# A helical minibinder against an archaeal DUF3795 protein

The starting design is a 68-residue minibinder that lays its first helix across a DUF3795 domain-containing protein from Archaea. All structures and binding effects described here are computed, not measured.

Target sequence: MDKTKLVARCGLWCGACRAYLLQKKDLFEEKGYKRGCNGCWIQNKNCAFLRKKCGRLGKKIDFCFECDEIPCAALEKLDDGYKKRYHVSLIGNLSRMKEIGLENWILEQEELYKCPECGGEICVHDFECFDCNLKHDPNLEKGENN

Starting design: SKEEKKKLIINYEVMIRILEFRIRWAARRLKRGNLSPEERREVIRKLREFIRELAEAQRQLAEVILSQ

This is the structural model for those sequences.
Amino acid sequence: MDKTKLVARCGLWCGACRAYLLQKKDLFEEKGYKRGCNGCWIQNKNCAFLRKKCGRLGKKIDFCFECDEIPCAALEKLDDGYKKRYHVSLIGNLSRMKEIGLENWILEQEELYKCPECGGEICVHDFECFDCNLKHDPNLEKGENN
Amino acid sequence: SKEEKKKLIINYEVMIRILEFRIRWAARRLKRGNLSPEERREVIRKLREFIRELAEAQRQLAEVILSQ
């Protein structure tokens, strides 16, 4: 699978997304969820940001970092929610992607979300490794989030 | 040449950040994991290698920044 398809248009790493990991690992029954996702580029119909807040993504531009109006009010609101709930800056991610390129950014994200107990995949939304169930938030460490 | 220097700086900065993540990962595994003695020795070996590679990458980045 082309991993660039797992880079969400708004700056999230889909490889750490709950819905993606549920689908990839077939964890619906174990985790009590009914809906999965194959990534932003394939299955973004349930994304309120794409559907309701932006007329440019998926039409004139592919990522928010391509937009001359970045950061727009809609993206700032989404970013504020992600920073508060998950300690992730979507706007920061978009800036980093633009600076270093998608391939390099993906490598950084894969190392960031690697479980320290088993080497598995951490879900950003649940602060939990979806391979061994370790509770871990890689983004809430002073100086260590670097 | 200016663009080549900028790209080289970016590549070293990414390498450094990835090594920093790997060092943090290895340190946490030593602290948290239920490692066999052999697994522990291998993680320690990797940690030392990552630290050495980080120092080398930082040195190389500095040389690129200071170069003509």

At one end of the interface, binder I10, V14, I18 and F21 rest on a helical stretch of the target running from I100 to L112. Beside them, binder R17 and R22 form salt bridges with target E108 and E111, respectively. Farther along, the binder meets the target's loops: W25 lies against target K114 and P116, R24 and R28 pair with target E141, and R32 touches target L134.

Each step applies swaps to the running best, initially the starting design, and is judged against it.

## The middle of the interface and the target loops

Following R22H+N34H, the binder is predicted to bind the target much more weakly, and it has no reliable pose. R22H removes the arginine that pairs with target E111, and histidine, shorter and mostly neutral, is probably a poor substitute. Binder N34 sits in a loop and only grazes target E117, so the lost salt bridge is the likelier cause, though neither swap is isolated.

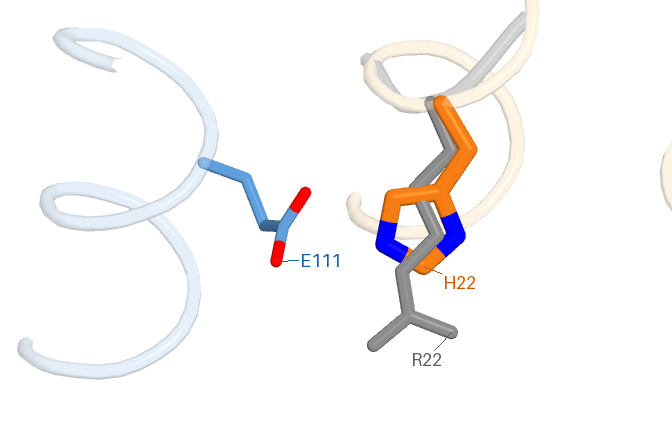
R22H, overlaid on the earlier pose beside target E111, with the old side chain gray, the new one orange and the target blue. Only one of the repeated predictions is pictured each time, with dashes for its possible hydrogen bonds; a bond that most other predictions lack is treated as absent in the text.

With R24M+W25H, the binder is expected to bind the target far more readily. M24 gives up the salt bridge to target E141 and settles against P138, whose nonpolar ring suits methionine. At binder position 25, tryptophan hydrogen-bonds to the backbone of target C115, whereas histidine bonds to the backbone of E111 and L112 and to H136, while packing against P116 and H136. Binder R28 also trades its salt bridge with target E141 for hydrogen bonds to the backbone of D137 and L140.

A compact ring that can both donate and accept hydrogen bonds plausibly suits this exposed backbone, but the gain belongs to the pair. Both swaps are carried forward in the new running best.

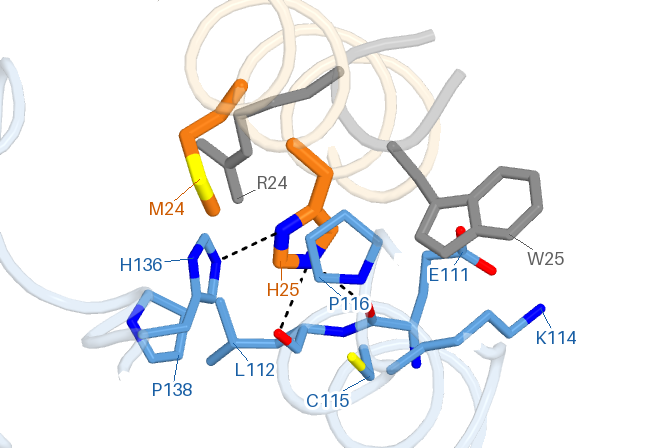
R24M+W25H, with target E111, L112, C115, P116, H136 and P138.

## Contacts with the target helix

Binding with N11M+R17Y is predicted to worsen sharply, leaving no dependable placement on the target. Binder N11 has only a marginal contact with target N104, while R17 pairs with E108 despite lying near the positive R96. Tyrosine would relieve that repulsion but cannot form the salt bridge, which may matter more.

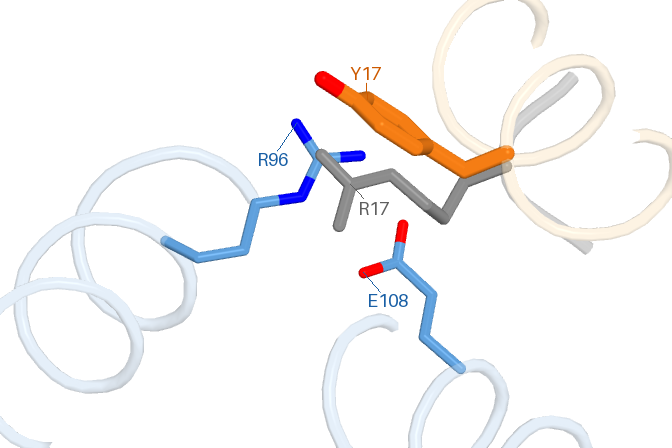
R17Y, overlaid on the earlier pose, with target R96 and E108.

When introduced into the running best, V14M+R29K greatly impairs modelled binding, and the pose becomes uncertain. Binder V14 nestles among target I100, N104 and E108, where a longer methionine may not fit. R29 forms a salt bridge with target E117 in the running best, and lysine keeps the charge but alters its reach and geometry. Either swap could contribute.

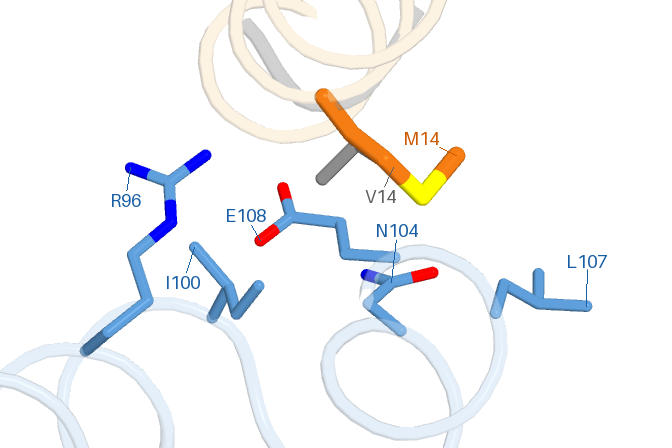
V14M, overlaid on the earlier pose, with target I100, N104, L107 and E108.

## The loop backbone and the acidic side chains

The H25Y+R32Q variant should bind much less tightly than the running best. No convincing complex emerges. Binder R32 only brushes target K135 and N146, whereas H25 hydrogen-bonds to target E111, L112 and H136. Tyrosine probably cannot reproduce those bonds, because its polar group sits at the far end of a longer side chain.

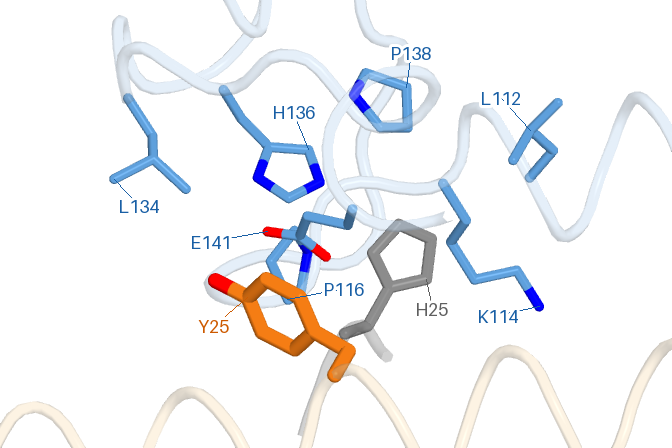
H25Y, with target L112, K114, P116, H136 and P138.

Following R17E+H25Y, predicted binding is far weaker, with no settled pose. Besides replacing the histidine, this step reverses the charge of the binder residue paired with target E108. Glutamate might be attracted to nearby target R96, but it would also face E108 with a like charge.

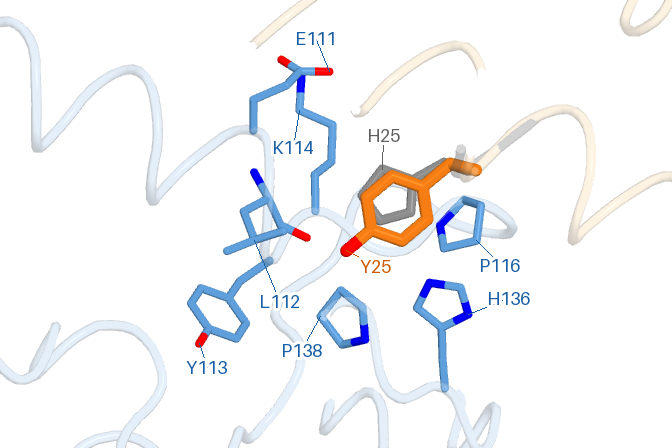
H25Y, overlaid on the earlier pose, with target E111, L112, P116 and H136.

Carrying I10W+R17E, the binder is expected to bind much less readily, and it cannot be placed with confidence. H25 is intact here, so keeping it is not enough to offset this pair. The charge reversal again removes the partner of target E108, while tryptophan may be too bulky for the spot where binder I10 meets target I100.

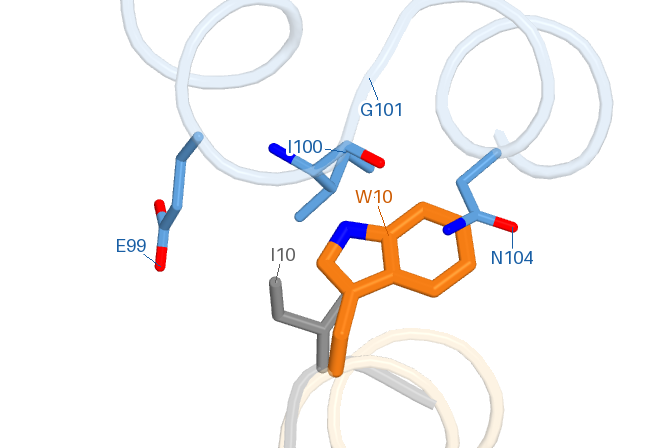
I10W, overlaid on the earlier pose, with target E99, I100, G101 and N104.

Computed binding with H25Q+R29V worsens, though the loss is more moderate. Binder Q25 keeps the hydrogen bond to the backbone of target L112 and the contact with P116, but loses the bonds to E111 and H136. V29 touches target P116 in place of the salt bridge that arginine makes with E117, and binder M24 loses contact with target P138. Glutamine appears to replace histidine only in part, although its cost cannot be separated from that of R29V.

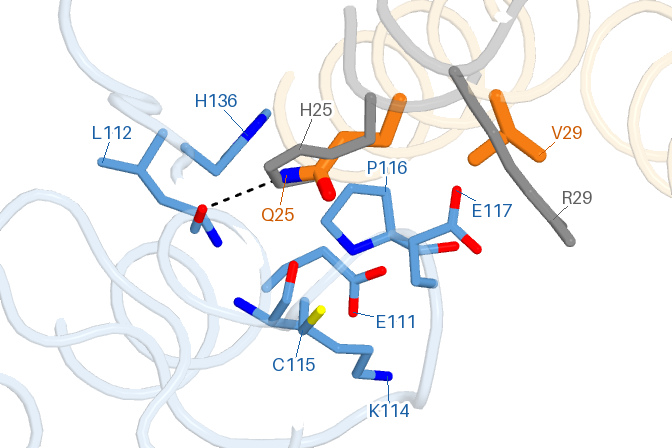
H25Q+R29V, with target E111, L112, P116, E117 and H136.

Introducing R22N+R32Q severely impairs predicted binding and leaves the binder's position unresolved. Asparagine is short and neutral, so it cannot maintain the salt bridge from binder position 22 to target E111. As with R22H, the accompanying swap affects a residue with little target contact, which suggests that R22 is important.

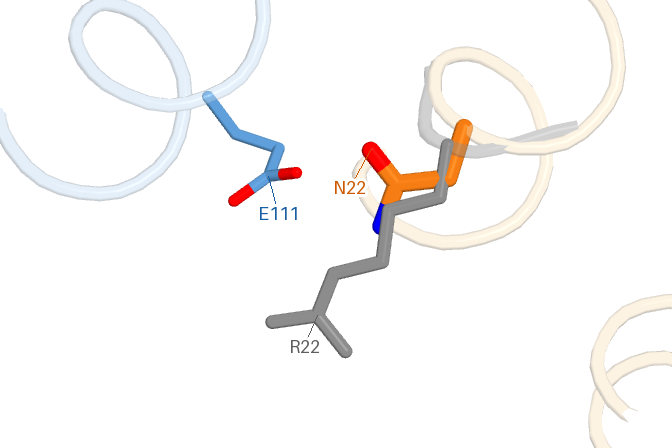
R22N, overlaid on the earlier pose, with target E111.

The R17E+H25F variant should bind far less tightly than the running best. The binder adopts a different pose, with its E17 against target M1 and its F25 against target K25 and D131. Phenylalanine has no side-chain group to replace the histidine's hydrogen bonds, and glutamate cannot form a salt bridge with target E108. The new contacts probably reflect the loss of the original fit.

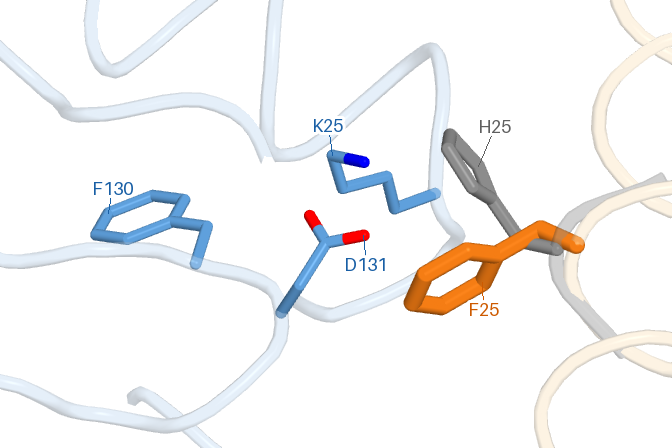
H25F, with target K25, F130 and D131 and the earlier binder laid onto the variant's pose.

## Along the binder's contact helix

Following E13L+R28E, the binder is predicted to bind much more weakly and finds no well-defined pose. E13L removes a negative charge near target E99, which in principle should ease repulsion. R28E, however, replaces an arginine that lies against target H136 and hydrogen-bonds to the backbone of D137 and L140. Glutamate cannot donate such bonds to backbone carbonyls, and this may outweigh any benefit.

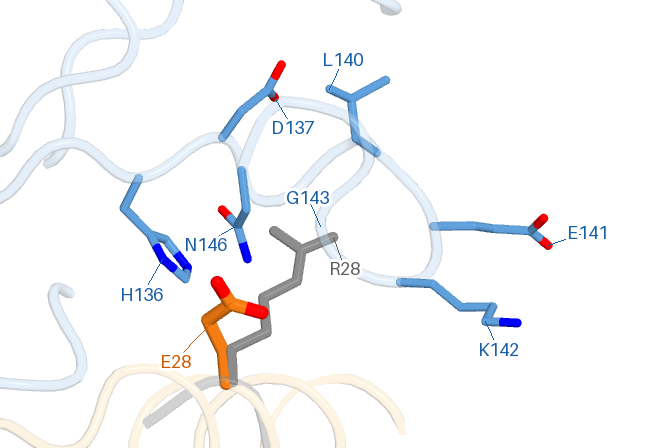
R28E, overlaid on the earlier pose, with target H136, D137, L140 and E141.

With V14Y+F21N, the binder is expected to engage the target far less readily, and no trustworthy arrangement results. Tyrosine puts a large ring where valine fits against target I100, N104 and E108. Asparagine removes the nonpolar surface that binder F21 presents to target E108, E111 and L112. Crowding and lost packing are both plausible causes.

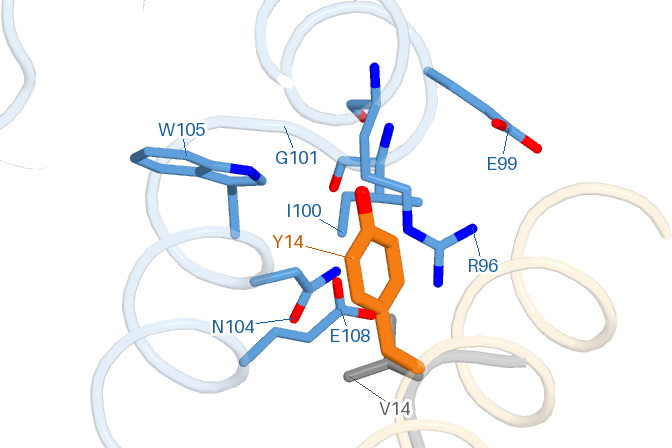
V14Y, overlaid on the earlier pose, with target I100, N104, W105 and E108.

Modelled binding with R17T+R28W worsens greatly, without a credible pose. The binder loses an arginine facing target E108 and another facing the loop around target D137. Threonine cannot supply the charge of the first, and a rigid tryptophan is unlikely to reproduce the backbone hydrogen bonds of the second.

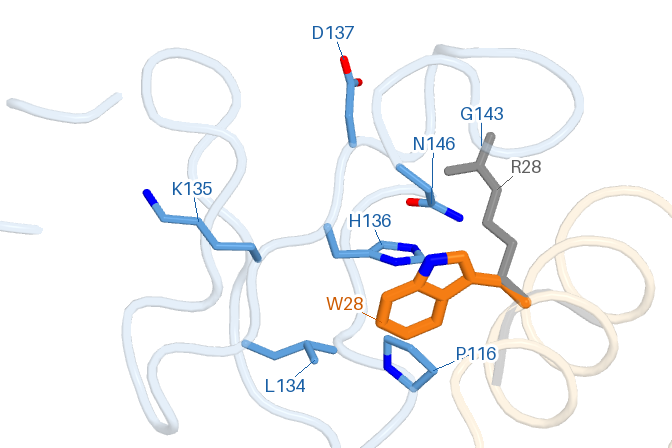
R28W, overlaid on the earlier pose, with target P116, L134, H136 and D137.

When introduced into the running best, V14N+K31W strongly impairs computed binding, leaving the placement in doubt. Asparagine is close to valine in size but polar, and it may pack poorly against target I100. Binder K31 makes only glancing contact with target K142, although a bulky tryptophan there could carry its own cost.

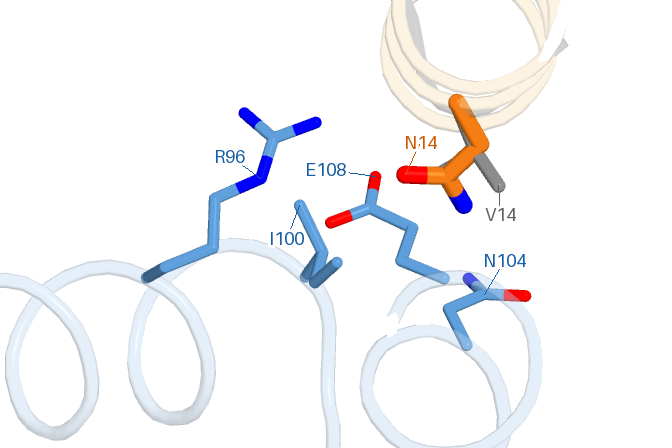
V14N, overlaid on the earlier pose, with target R96, I100, N104 and E108.

The R17N+H25Y variant should bind much less tightly than the running best, which is still the R24M+W25H design. Its pose is again unreliable. Asparagine removes the charge facing target E108 without reversing it, so the poor results with binder Y25 do not depend on a glutamate at position 17. H25Y is never tested alone, however.

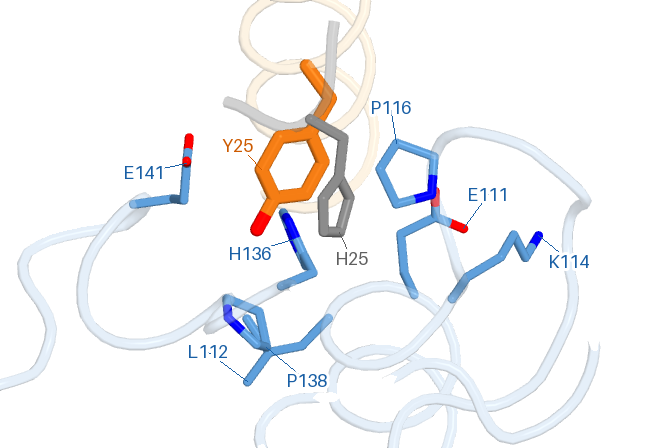
H25Y, with target E111, L112, K114, P116 and H136.

Following K6R+F21I, the binder is predicted to bind the target more strongly. Binder I21 keeps the packing against target E111 and L112 but drops the phenylalanine's contact with E108, and binder R17 no longer lies close to target R96. Neither lysine nor arginine at binder position 6 touches the target consistently. A more compact side chain at position 21 and reduced repulsion may help, but the contacts do not clearly explain the gain. Both swaps are carried forward.

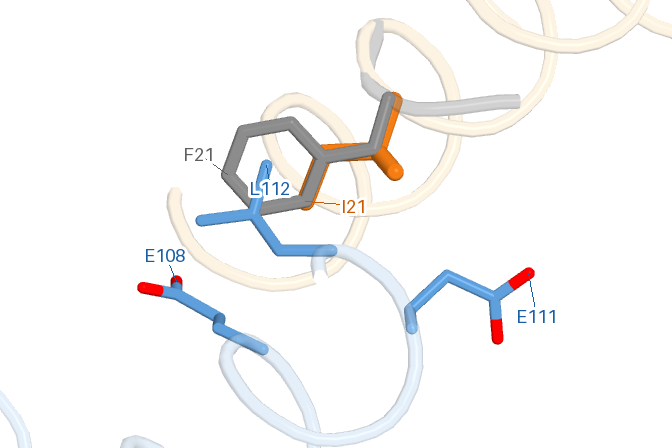
F21I, with target E108, E111 and L112.

## The interface as a whole

The best design overall is K6R+F21I+R24M+W25H. It has a confidently modelled interface and is predicted to bind far better than the starting design.

Final sequence: SKEEKRKLIINYEVMIRILEIRIMHAARRLKRGNLSPEERREVIRKLREFIRELAEAQRQLAEVILSQ

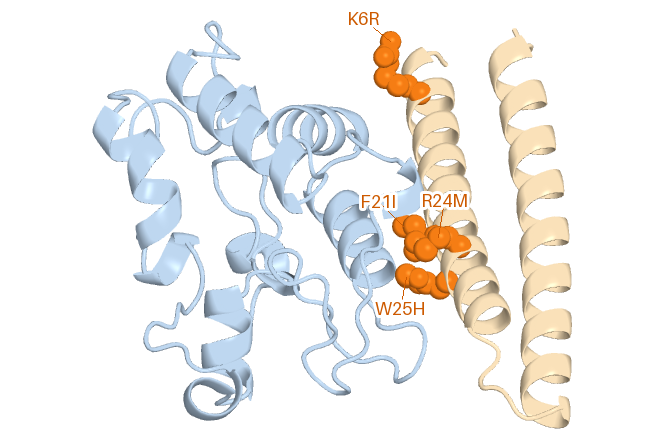
The whole final complex, with the target pale blue, the binder pale orange and the side chains that differ from the start as orange spheres.

Because every swap is tested in a pair, preferences at single positions remain inferences. Against the target helix, the predictions favor branched, nonpolar side chains at binder I10, V14, I18 and I21. They also favor arginines facing the target's glutamates: in the final design, R17 packs against E108, R22 forms a salt bridge with E111, and R29 lies against E117, whose salt bridge now comes from R32.

At the target loops, the predictions favor binder methionine 24 against P138, together with histidine 25, which in the final design hydrogen-bonds to the backbone of target E111, L112 and K114. Binder arginine 28 adds a bond to the backbone of target D137.

The changes to avoid in the binder, on these predictions, are replacing R17, R22 or R28 with neutral or acidic residues, adding bulk at positions 10 or 14, placing polar side chains at 14 or 21, and exchanging H25 for tyrosine, phenylalanine or glutamine.